Recognition of a bacterial phosphoesterase by a designed minibinder

An arginine on a helix of the target, a bacterial phosphoesterase, stood out in the modelled binding site: it lay in a cluster of positive charge and met aspartates from a 93-residue minibinder. The structures and effects on binding described here were all inferred by computation, and none was measured.

Target sequence: MPTDSPNNNNRGTLASLLQVLDRPGPLVILPHDNPDPDALASAAALKYLVGELLRKEAHIALGGIVGRAENRAMLTYLNITLVPVSEVHFGGETQVALVDTQPGRPNNSLPEALVPTAVIDHHPAYDAYPGVPFLDLRDQYGATSTILTEYLRESKLAIEPKIGTALFYGIAAETQDLGREATAADIEASHFLYPHANKRRLAKIENARVPREYFRVFREAIDRAVLYDSVVVSLLGDVRYPDMVAEVADFLLRLDQVTWAAAIGTFGSCLHCSIRTTERDVNAGDLLQQVLGSKLAGGHDMIAGGRIHVGPDPAEHDRAAAMVRDRLLRALGLDAAGGQPLVA

Starting binder sequence: GLQINPNNPGVDIDELRRLVEGIENPDAREQLRNFLEGKSSPRSAEALGDVVLDLADEAEDDDEELDRLIDMLIGVVQDPQARENLRGIRRAR

The two are predicted to dock like this:
């Protein structure tokens, strides 16, 4: 029998969140590593909420890097300040809130022994968290920003344009512009946020410029792409930031008659894999968990990502990338022997 | 609050004051005027960045006076985070 959870469906309210956070000391808001727009928007909104309602000092921690042009533009145009997680002091009276991630997942930099005060996420529960004072896990929502939008509505605070823009963009990015994975809650939140969003800043973010090197990476990605029946895979080698792997996978899925696209690249001592599919009635997240290991990957029906540790040896990077490719192909009923270069 | 160093030799503080007085947005003008006069200051790097982004929303992308204002603010603001935020805004223009 559970003996300690105040809410056995893992659902929270703004009121109970404020109750657990209304204590002396600063708040560290920790999204997943290499945060995406939903994670950044959720963190920014939580910082706004606790600042306005509790007068609480809060800082958004950065694990990894923000490399994607749109995400960097989001930080600049919506004035979202991040503190490298290596510079964060987690001791003393410091409280921690996770957004868009959960304790124990390999995709965040939460210190191993630390129990956060709050966890706010739209993914299925990764574990039972009996020691966490506040849980709000809504796996029937398409974005964590949708949860924060409902908190913002409940608060009755004025919607500052930068917060409205952040949440609007976070929902749009996570649900593919209120696409197939959006829920009624996401659509309602997006409708509420739209009149508060700064359209000029949103356009700047959505049309963020890329450096010249971006084009070189894509040229090499195309040159390295191999077609296996209806599956395209590109082994990128070293990349400048993890999200480049996802960007290449997104691009490769545009290939006509392809049903799966994968990109695999190395950043630091980690091998990153991103997969995309047009198939219905599959789960890309489950597939990638089968390929990399259940705790090393995650995702949705059509989009998944994961990473494994490979260390600093470049020869091991190439072997690991080939191994992941081969596992992916086998999981899809194929092998590497029949591959043909995408381009001559 | 944030503080300024008006004696940076790369910044003509009188020109910065003139640029601030030319701002059409009365709330932004008052906040920056008071900041330069030492009467009040933005409470954080984010607060200063917000004022500048509000001006950028009203400006054309090639507004040279706004660009110069930002460059001069970077030169006088002492807080490292505030300078980094302003540099980010400047680079994005």
């Amino acid at each position: 029998m559970p003996t300690d959870s105040p809410n056995n469906n893992n659902r929270g309210t703004l009121a109970s969140l404020l109750q657990v956070l209304d204590r002396p000391g600063p708040l560290v808001i920790l999204p997943h590593d290499n945060p995406d727009p939903d994670a950044l928007a959720s963190a920014a909104a939580l910082k706004y909420l606790v600042g306005e309602l509790l007068r609480k000092e809060a800082h958004i921690a950065l694990g990894g890097i923000v490399g994607r042009a749109e995400n960097r533009a989001m930080l600049t145009y919506l004035n979202i300040t991040l503190v490298p997680v290596s510079e964060v002091h987690f001791g003393g009276e410091t409280q921690v809130a996770l957004v868009d991630t959960q304790p124990g997942r390999p995709n965040n930099s939460l210190p191993e022994a630390l129990v956060p005060t709050a966890v706010i996420d739209h993914h299925p529960a990764y574990d039972a968290y009996p020691g966490v004072p506040f849980l709000d896990l809504r796996d029937q929502y398409g974005a964590t920003s949708t949860i924060l939008t409902e908190y913002l509505r409940e608060s009755k605070l004025a919607i500052e344009p930068k917060i409205g823009t952040a949440l609007f963009y976070g929902i749009a990015a996570e649900t593919q512009d209120l696409g197939r994975e959006a829920t009624a809650a996401d659509i309602e939140a997006s409708h509420f946020l739209y009149p508060h969003a700064n359209k000029r800043r949103l356009a700047k973010i959505e049309n963020a410029r890329v450096p010249r090197e971006y084009f070189r990476v894509f040229r090499e990605a195309i040159d390295r792409a191999v077609l296996y029946d209806s599956v395209v895979v590109s082994l990128l080698g070293d990349v400048r930031y993890p999200d480049m792997v996802a960007e290449v996978a997104d691009f490769l899925l545009r290939l006509d008659q392809v049903t799966w696209a994968a990109a695999i690249g190395t950043f630091g001592s980690c091998l990153h894999c991103s997969i995309r599919t047009t198939e219905r009635d599959v789960n890309a997240g489950d597939l990638l968990q089968q390929v990399l290991g259940s705790k090393l990957a995650g995702g949705h029906d059509m989009i998944a990502g994961g990473r494994i540790h490979v260390g600093p040896d470049p020869a091991e990077h190439d072997r690991a990338a080939a191994m992941v490719r081969d596992r992916l192909l086998r999981a899809l009923g194929l092998d590497a022997a029949g591959g043909q270069p995408l381009v001559a | 609050g944030l503080q300024i160093n008006p004696n940076n030799p790369g910044v003509d503080i009188d020109e910065l004051r003139r640029l601030v007085e030319g701002i059409e947005n009365p709330d932004a003008r008052e906040q920056l005027r008071n900041f330069l006069e030492g009467k009040s200051s933005p409470r954080s790097a984010e607060a200063l960045g917000d004022v500048v982004l509000d001006l950028a929303d009203e400006a054309e992308d090639d507004d040279e006076e706004l660009d110069r204002l930002i460059d001069m603010l970077i030169g006088v603001v002492q807080d490292p985070q505030a300078r980094e935020n302003l540099r980010g805004i400047r680079r994005a223009r």

That arginine, Arg201, shared its helix with Arg200 and Lys204. The target also presented Lys47, Lys162, Asn198 and an uncharged stretch from Thr76 to Thr81. The binder faced this surface with its acidic helix 3, the loop that followed, and helix 5. Each candidate was made by changing the current lead, the best binder so far, which at first was the starting design.

1. The first candidate carried D61Q+Q81S+I89Y. The binder's loop residue Asp61 had formed salt bridges with target Arg200 and Lys204, while in helix 5 Gln81 had rested against target Thr81 and Ile89 had grazed Thr76. Predicted affinity decreased, and the changes were dropped. Tyr89 packed against target Thr76 and Tyr77, but Gln61 and Ser81 made no lasting contact. Binder Glu46 and Asn85 also lost their hydrogen bonds to Thr81, and Asp57 its packing against Arg201. The aromatic contact apparently did not repay these losses, though no single change could be blamed.

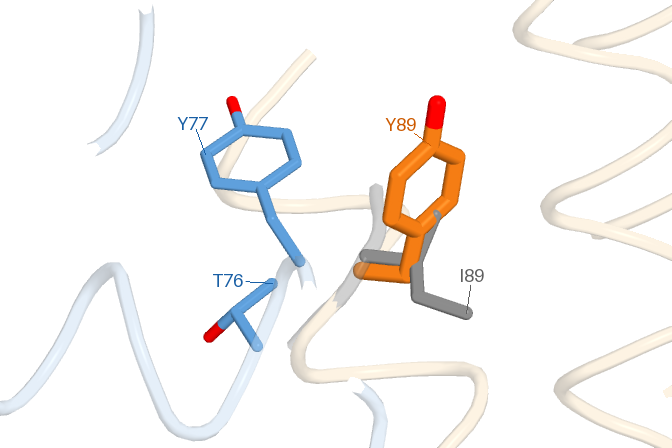
The I89Y change, with the old side chain in gray, the new one in orange, and target Thr76 and Tyr77 in blue. Here and below, any dashes link polar atoms that lie close in one sampled model; the text follows the consensus of the predictions, so the two can differ.

2. D57L+E60R+Q81N altered binder Asp57 in helix 3, which had hydrogen-bonded to target Asn198 and lain against Arg201 in a salt bridge. Loop residue Glu60 had no stable partner, and Gln81 had touched target Thr81. The calculation strongly disfavored this candidate. It could not be placed reliably on the target, so its contacts were unknown. Removing acidic groups and adding an arginine near a basic cluster plausibly spoiled the charge match.

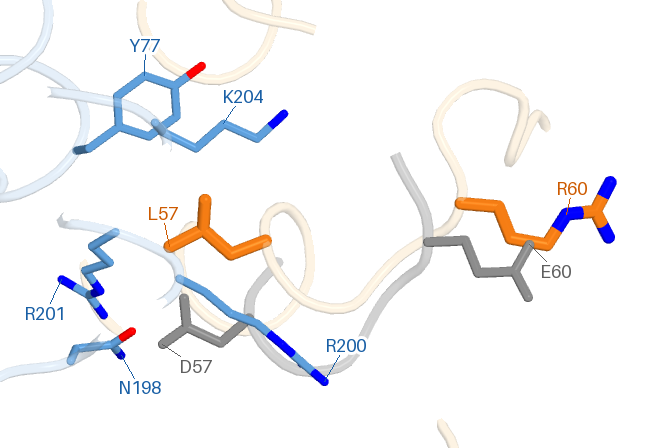
D57L+E60R, shown with target Tyr77, Asn198, Arg200, Arg201 and Lys204.

3. In A56L+D57S+Q81V, binder Asp57 and Gln81, the partners of target Arg201 and Thr81, changed along with Ala56, a helix 3 residue that had brushed target Arg200. The set was expected to reduce affinity sharply and was discarded. No dependable binding arrangement emerged. Serine can form hydrogen bonds but lacks the charge to pair with arginine, which may have mattered, although the other changes could also have contributed.

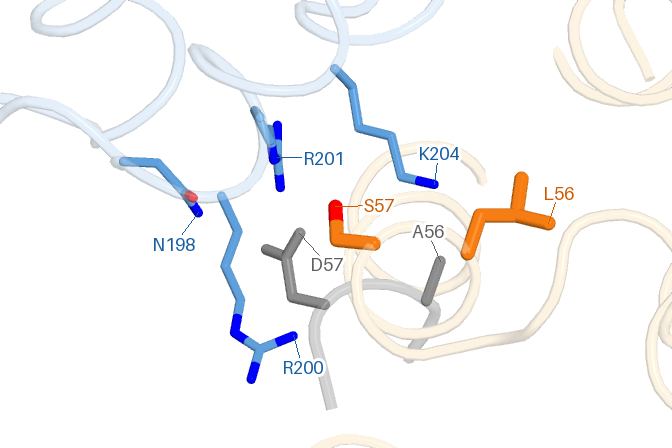
A56L+D57S, shown with target Asn198, Arg200, Arg201 and Lys204.

4. S40G+A56V+M72Y involved binder Ser40 in a loop and Met72 in helix 4, neither in steady contact with the target, and Ala56, with its light touch on target Arg200. This candidate came out ahead in the prediction and became the current lead. None of the new residues engaged the target, and the hydrogen bonds from binder Glu46 and Asn85 to target Thr81 disappeared. The contacts therefore did not explain the gain; an effect on the binder's own fold was one possibility.

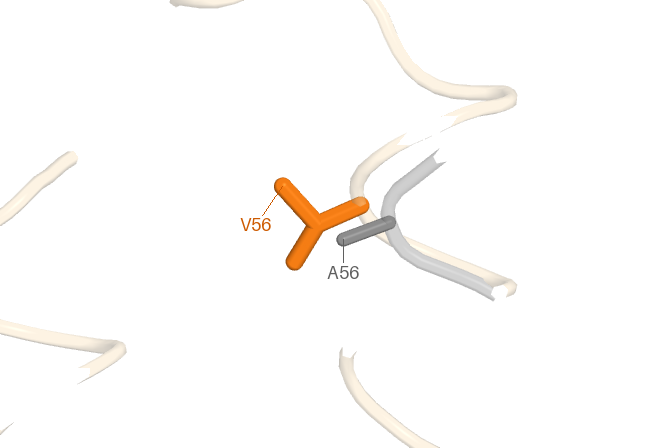
The A56V change, with no target residue near enough to be drawn.

5. N85I replaced a helix 5 asparagine that, in the current lead, only skimmed target Asn79 and Thr81. Predicted affinity increased, and the change was carried forward. Ile85 made just a glancing contact with Asn79, too little to account for the result. Isoleucine may have suited the helix better, or avoided the cost of partly burying an amide that had no hydrogen bond to the target.

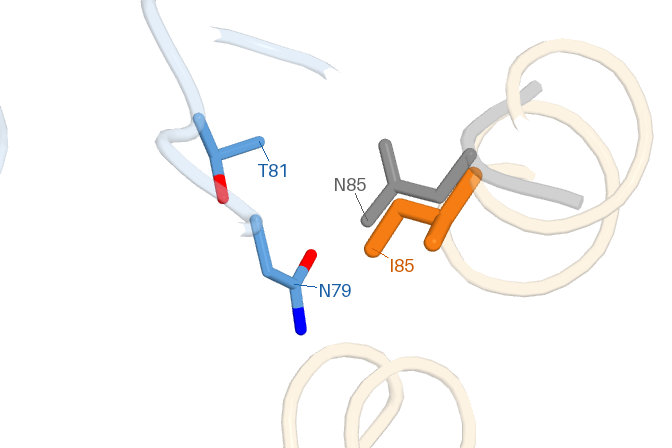
The N85I change beside target Asn79 and Thr81.

6. The next candidate combined D57Y+A59V+A92F. In the current lead, binder Asp57 held target Asn198 and Arg201 and, like loop residue Ala59, made a backbone hydrogen bond to Arg200. Ala92 in helix 5 met target Tyr77 through packing and a backbone hydrogen bond. The combination fell far behind in the prediction and was not kept. The model gave it no trustworthy placement. Loss of the Asp57 charge was again a possible cause, as was crowding where the small alanines had sat close to the target.

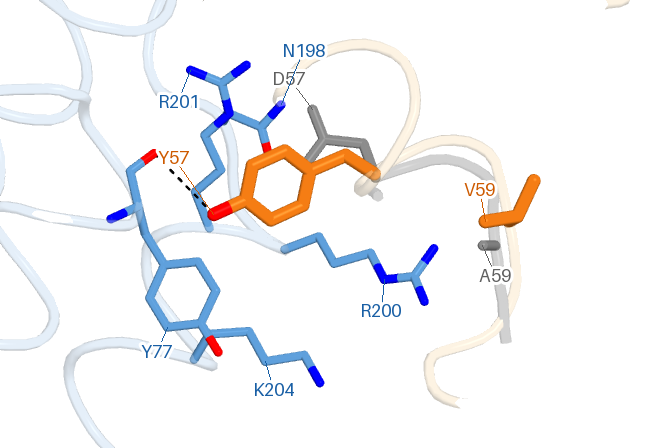
D57Y+A59V, shown with target Tyr77, Asn198, Arg200, Arg201 and Lys204.

7. D50F changed a helix 3 aspartate that had hydrogen-bonded to target Asn79 and nestled against Lys162 in a salt bridge. This change alone was expected to hurt greatly, and the current lead stood. The binder no longer had a well-defined position on the target. A phenyl ring offers neither the charge nor the hydrogen-bonding oxygens of a carboxylate, and it was probably too bulky for this polar spot.

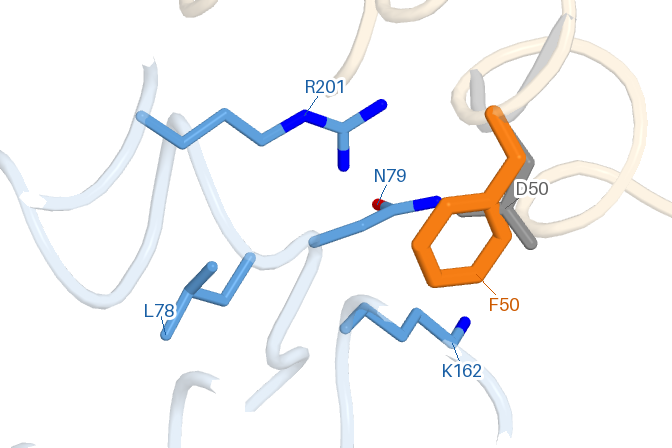
D50F, overlaid on the current lead's pose, with target Leu78, Asn79, Lys162 and Arg201.

8. Q3R+E60P+G88R changed binder Gln3, a loop residue with no regular target partner, along with Glu60 and helix 5 residue Gly88, which had lightly touched target Arg200 and Thr76, respectively. Predicted affinity was essentially unchanged, so the set was not adopted. Arg3 and Pro60 made no persistent contact, and Arg88 merely brushed target Thr76 and Ile80. These positions seemed peripheral, though opposing effects could have cancelled.

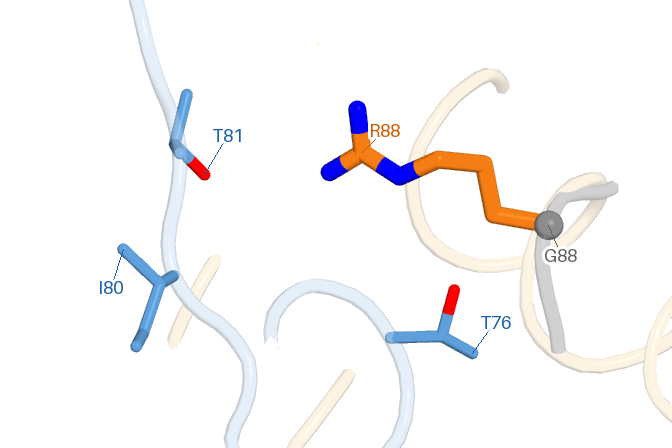
The G88R change beside target Thr76, Ile80 and Thr81.

9. E46N+G49Y+A59V reached the earlier part of helix 3. Binder Glu46 had made a salt bridge with target Lys47 and a backbone hydrogen bond to Asn79, Gly49 had grazed Asn79, and Ala59 had its backbone bond to Arg200. The candidate was heavily disfavored by the calculation and set aside. Without a reliable model of the complex, the cause was uncertain. The amide could not have kept the salt bridge, and tyrosine in place of glycine may have obstructed the helix's approach.

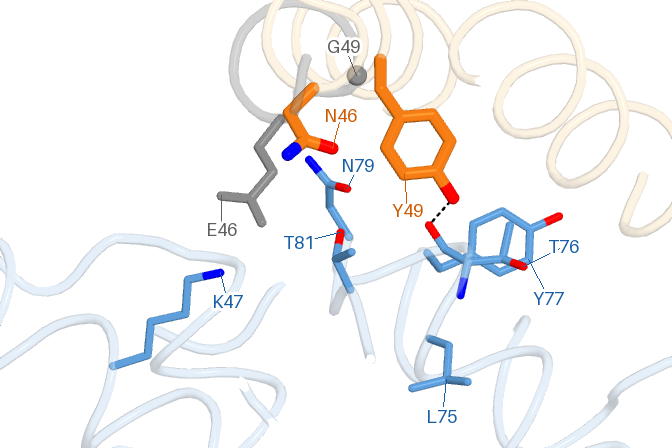
E46N+G49Y, shown with target Lys47, Leu75, Thr76, Tyr77, Asn79 and Thr81.

10. D54N converted a helix 3 aspartate, salt-bridged to target Arg201, into its neutral amide. The prediction put it about level with the current lead, which was retained. Asn54 still reached Arg201, now through a hydrogen bond. A polar partner appeared sufficient here, perhaps because binder Asp57 still supplied a countercharge to the same arginine.

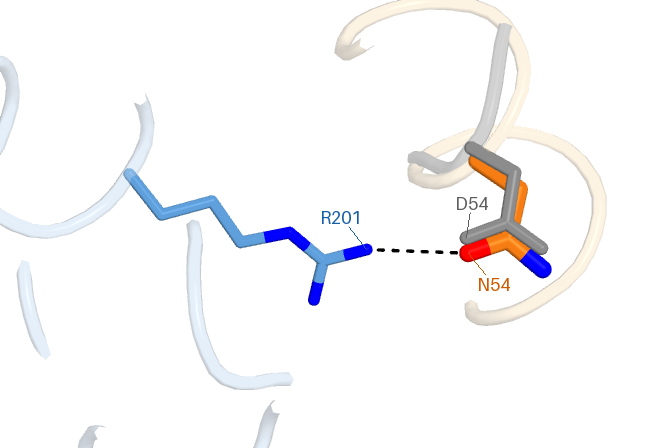
The D54N change beside target Arg201.

11. E46D+D57E+D61A shortened one binder acid, lengthened another and removed a third. Their salt-bridge partners in the current lead had been target Lys47, Arg201 and Lys204, respectively. Predicted affinity decreased steeply, and the changes were rejected. Asp46 preserved the earlier contacts and added a hydrogen bond to target Thr81. Glu57 kept the Asn198 hydrogen bond and the salt bridge, but lost the packing against Arg201 and the backbone bond to Arg200. Ala61 had no steady contact. A looser fit along the basic helix was the likeliest reason, although the changes were not separated.

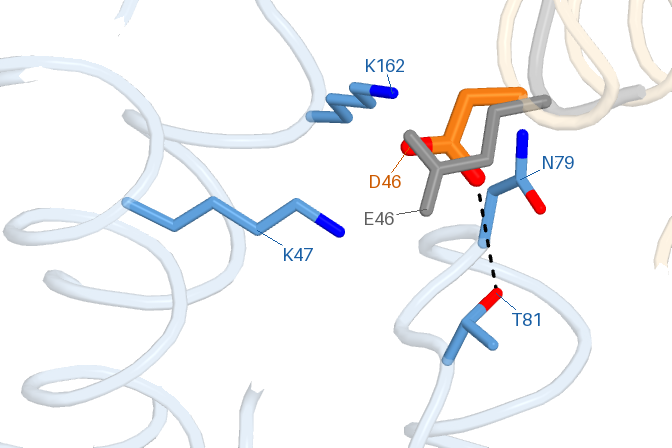
The E46D change with target Lys47, Asn79, Thr81 and Lys162.

12. D50E added a methylene group to the binder aspartate that had joined target Asn79 and Lys162. The change was expected to reduce affinity and was not kept. Glu50 retained the hydrogen bond to Asn79 but left Lys162 for a salt bridge with target Arg201. Together with D50F, this suggested that the position needed a short reach as well as a negative charge, since the longer acid went to an arginine that already had partners.

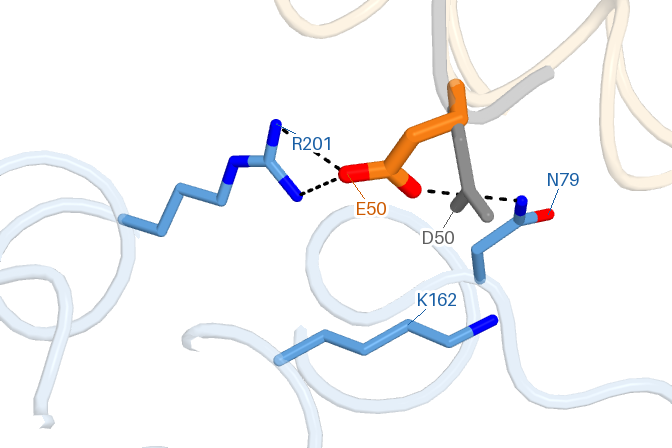
The D50E change with target Asn79, Lys162 and Arg201.

13. K39E reversed the charge of a binder loop residue that had no sustained contact with the target. The calculation showed no clear preference, and the current lead remained. Glu39 likewise found no partner, which probably explained the indifference.

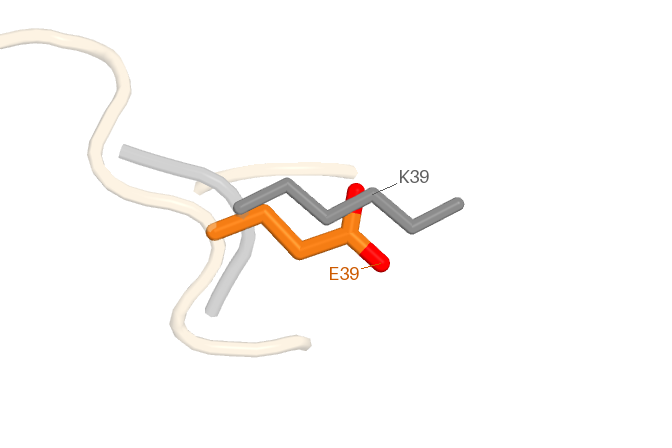
The K39E change, with no target residue close enough to appear.

14. E24K made the opposite reversal at another binder loop position that had not engaged the target. It was expected neither to help nor to hurt appreciably and was left out. Lys24 also stayed clear of the target, suggesting that a charge away from the interface mattered little.

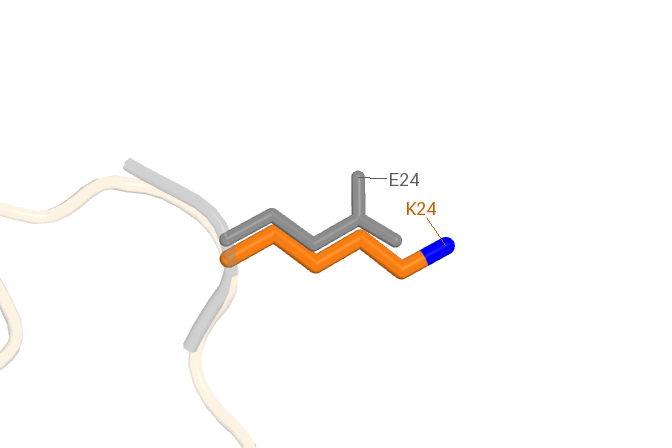
The E24K change, with no target residue within drawing range.

The best design overall was candidate 5, which carried S40G+A56V+M72Y+N85I. It came out far ahead of the starting design in the prediction, and its interface was modelled with confidence.

Final binder sequence: GLQINPNNPGVDIDELRRLVEGIENPDAREQLRNFLEGKGSPRSAEALGDVVLDLVDEAEDDDEELDRLIDYLIGVVQDPQAREILRGIRRAR

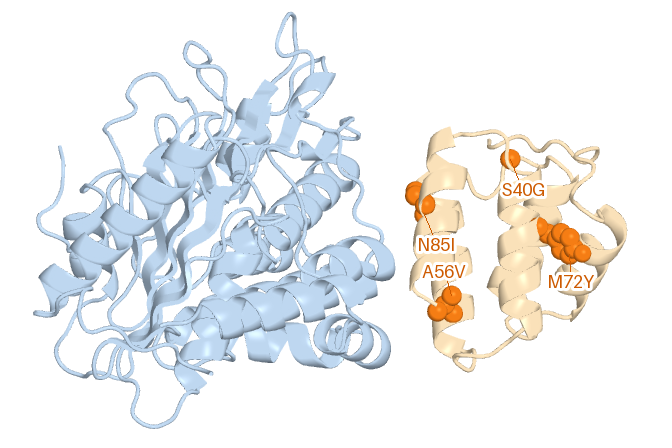
The whole final complex, with the target in pale blue, the binder in pale orange, and side chains that differ from the start as orange spheres.

Against this target, the predictions favored a helix and loop with precisely placed acids: binder Glu46 facing target Lys47, Asp50 between Asn79 and Lys162, Asp57 against Asn198 and Arg201, and Asp61 facing Lys204. The case for aspartate was clearest at position 50, where single changes tested it. Every candidate that replaced Asp57 fell far behind, but always with other changes present, and the evidence for Glu46 and Asp61 was similarly entangled. Position 54 accepted either an acid or its amide. Binder Leu53, never varied, packed against target Tyr77 and Asn79, while the small Ala59 and Ala92 made backbone hydrogen bonds to Arg200 and Tyr77.

The predicted gains came from outside this polar core, through isoleucine at binder position 85 and the combined changes at 40, 56 and 72. The calculations thus favored refining the margins while keeping the core intact, and avoiding longer or uncharged residues at 50 and 57 and, less certainly, added bulk at 49, 59 and 92.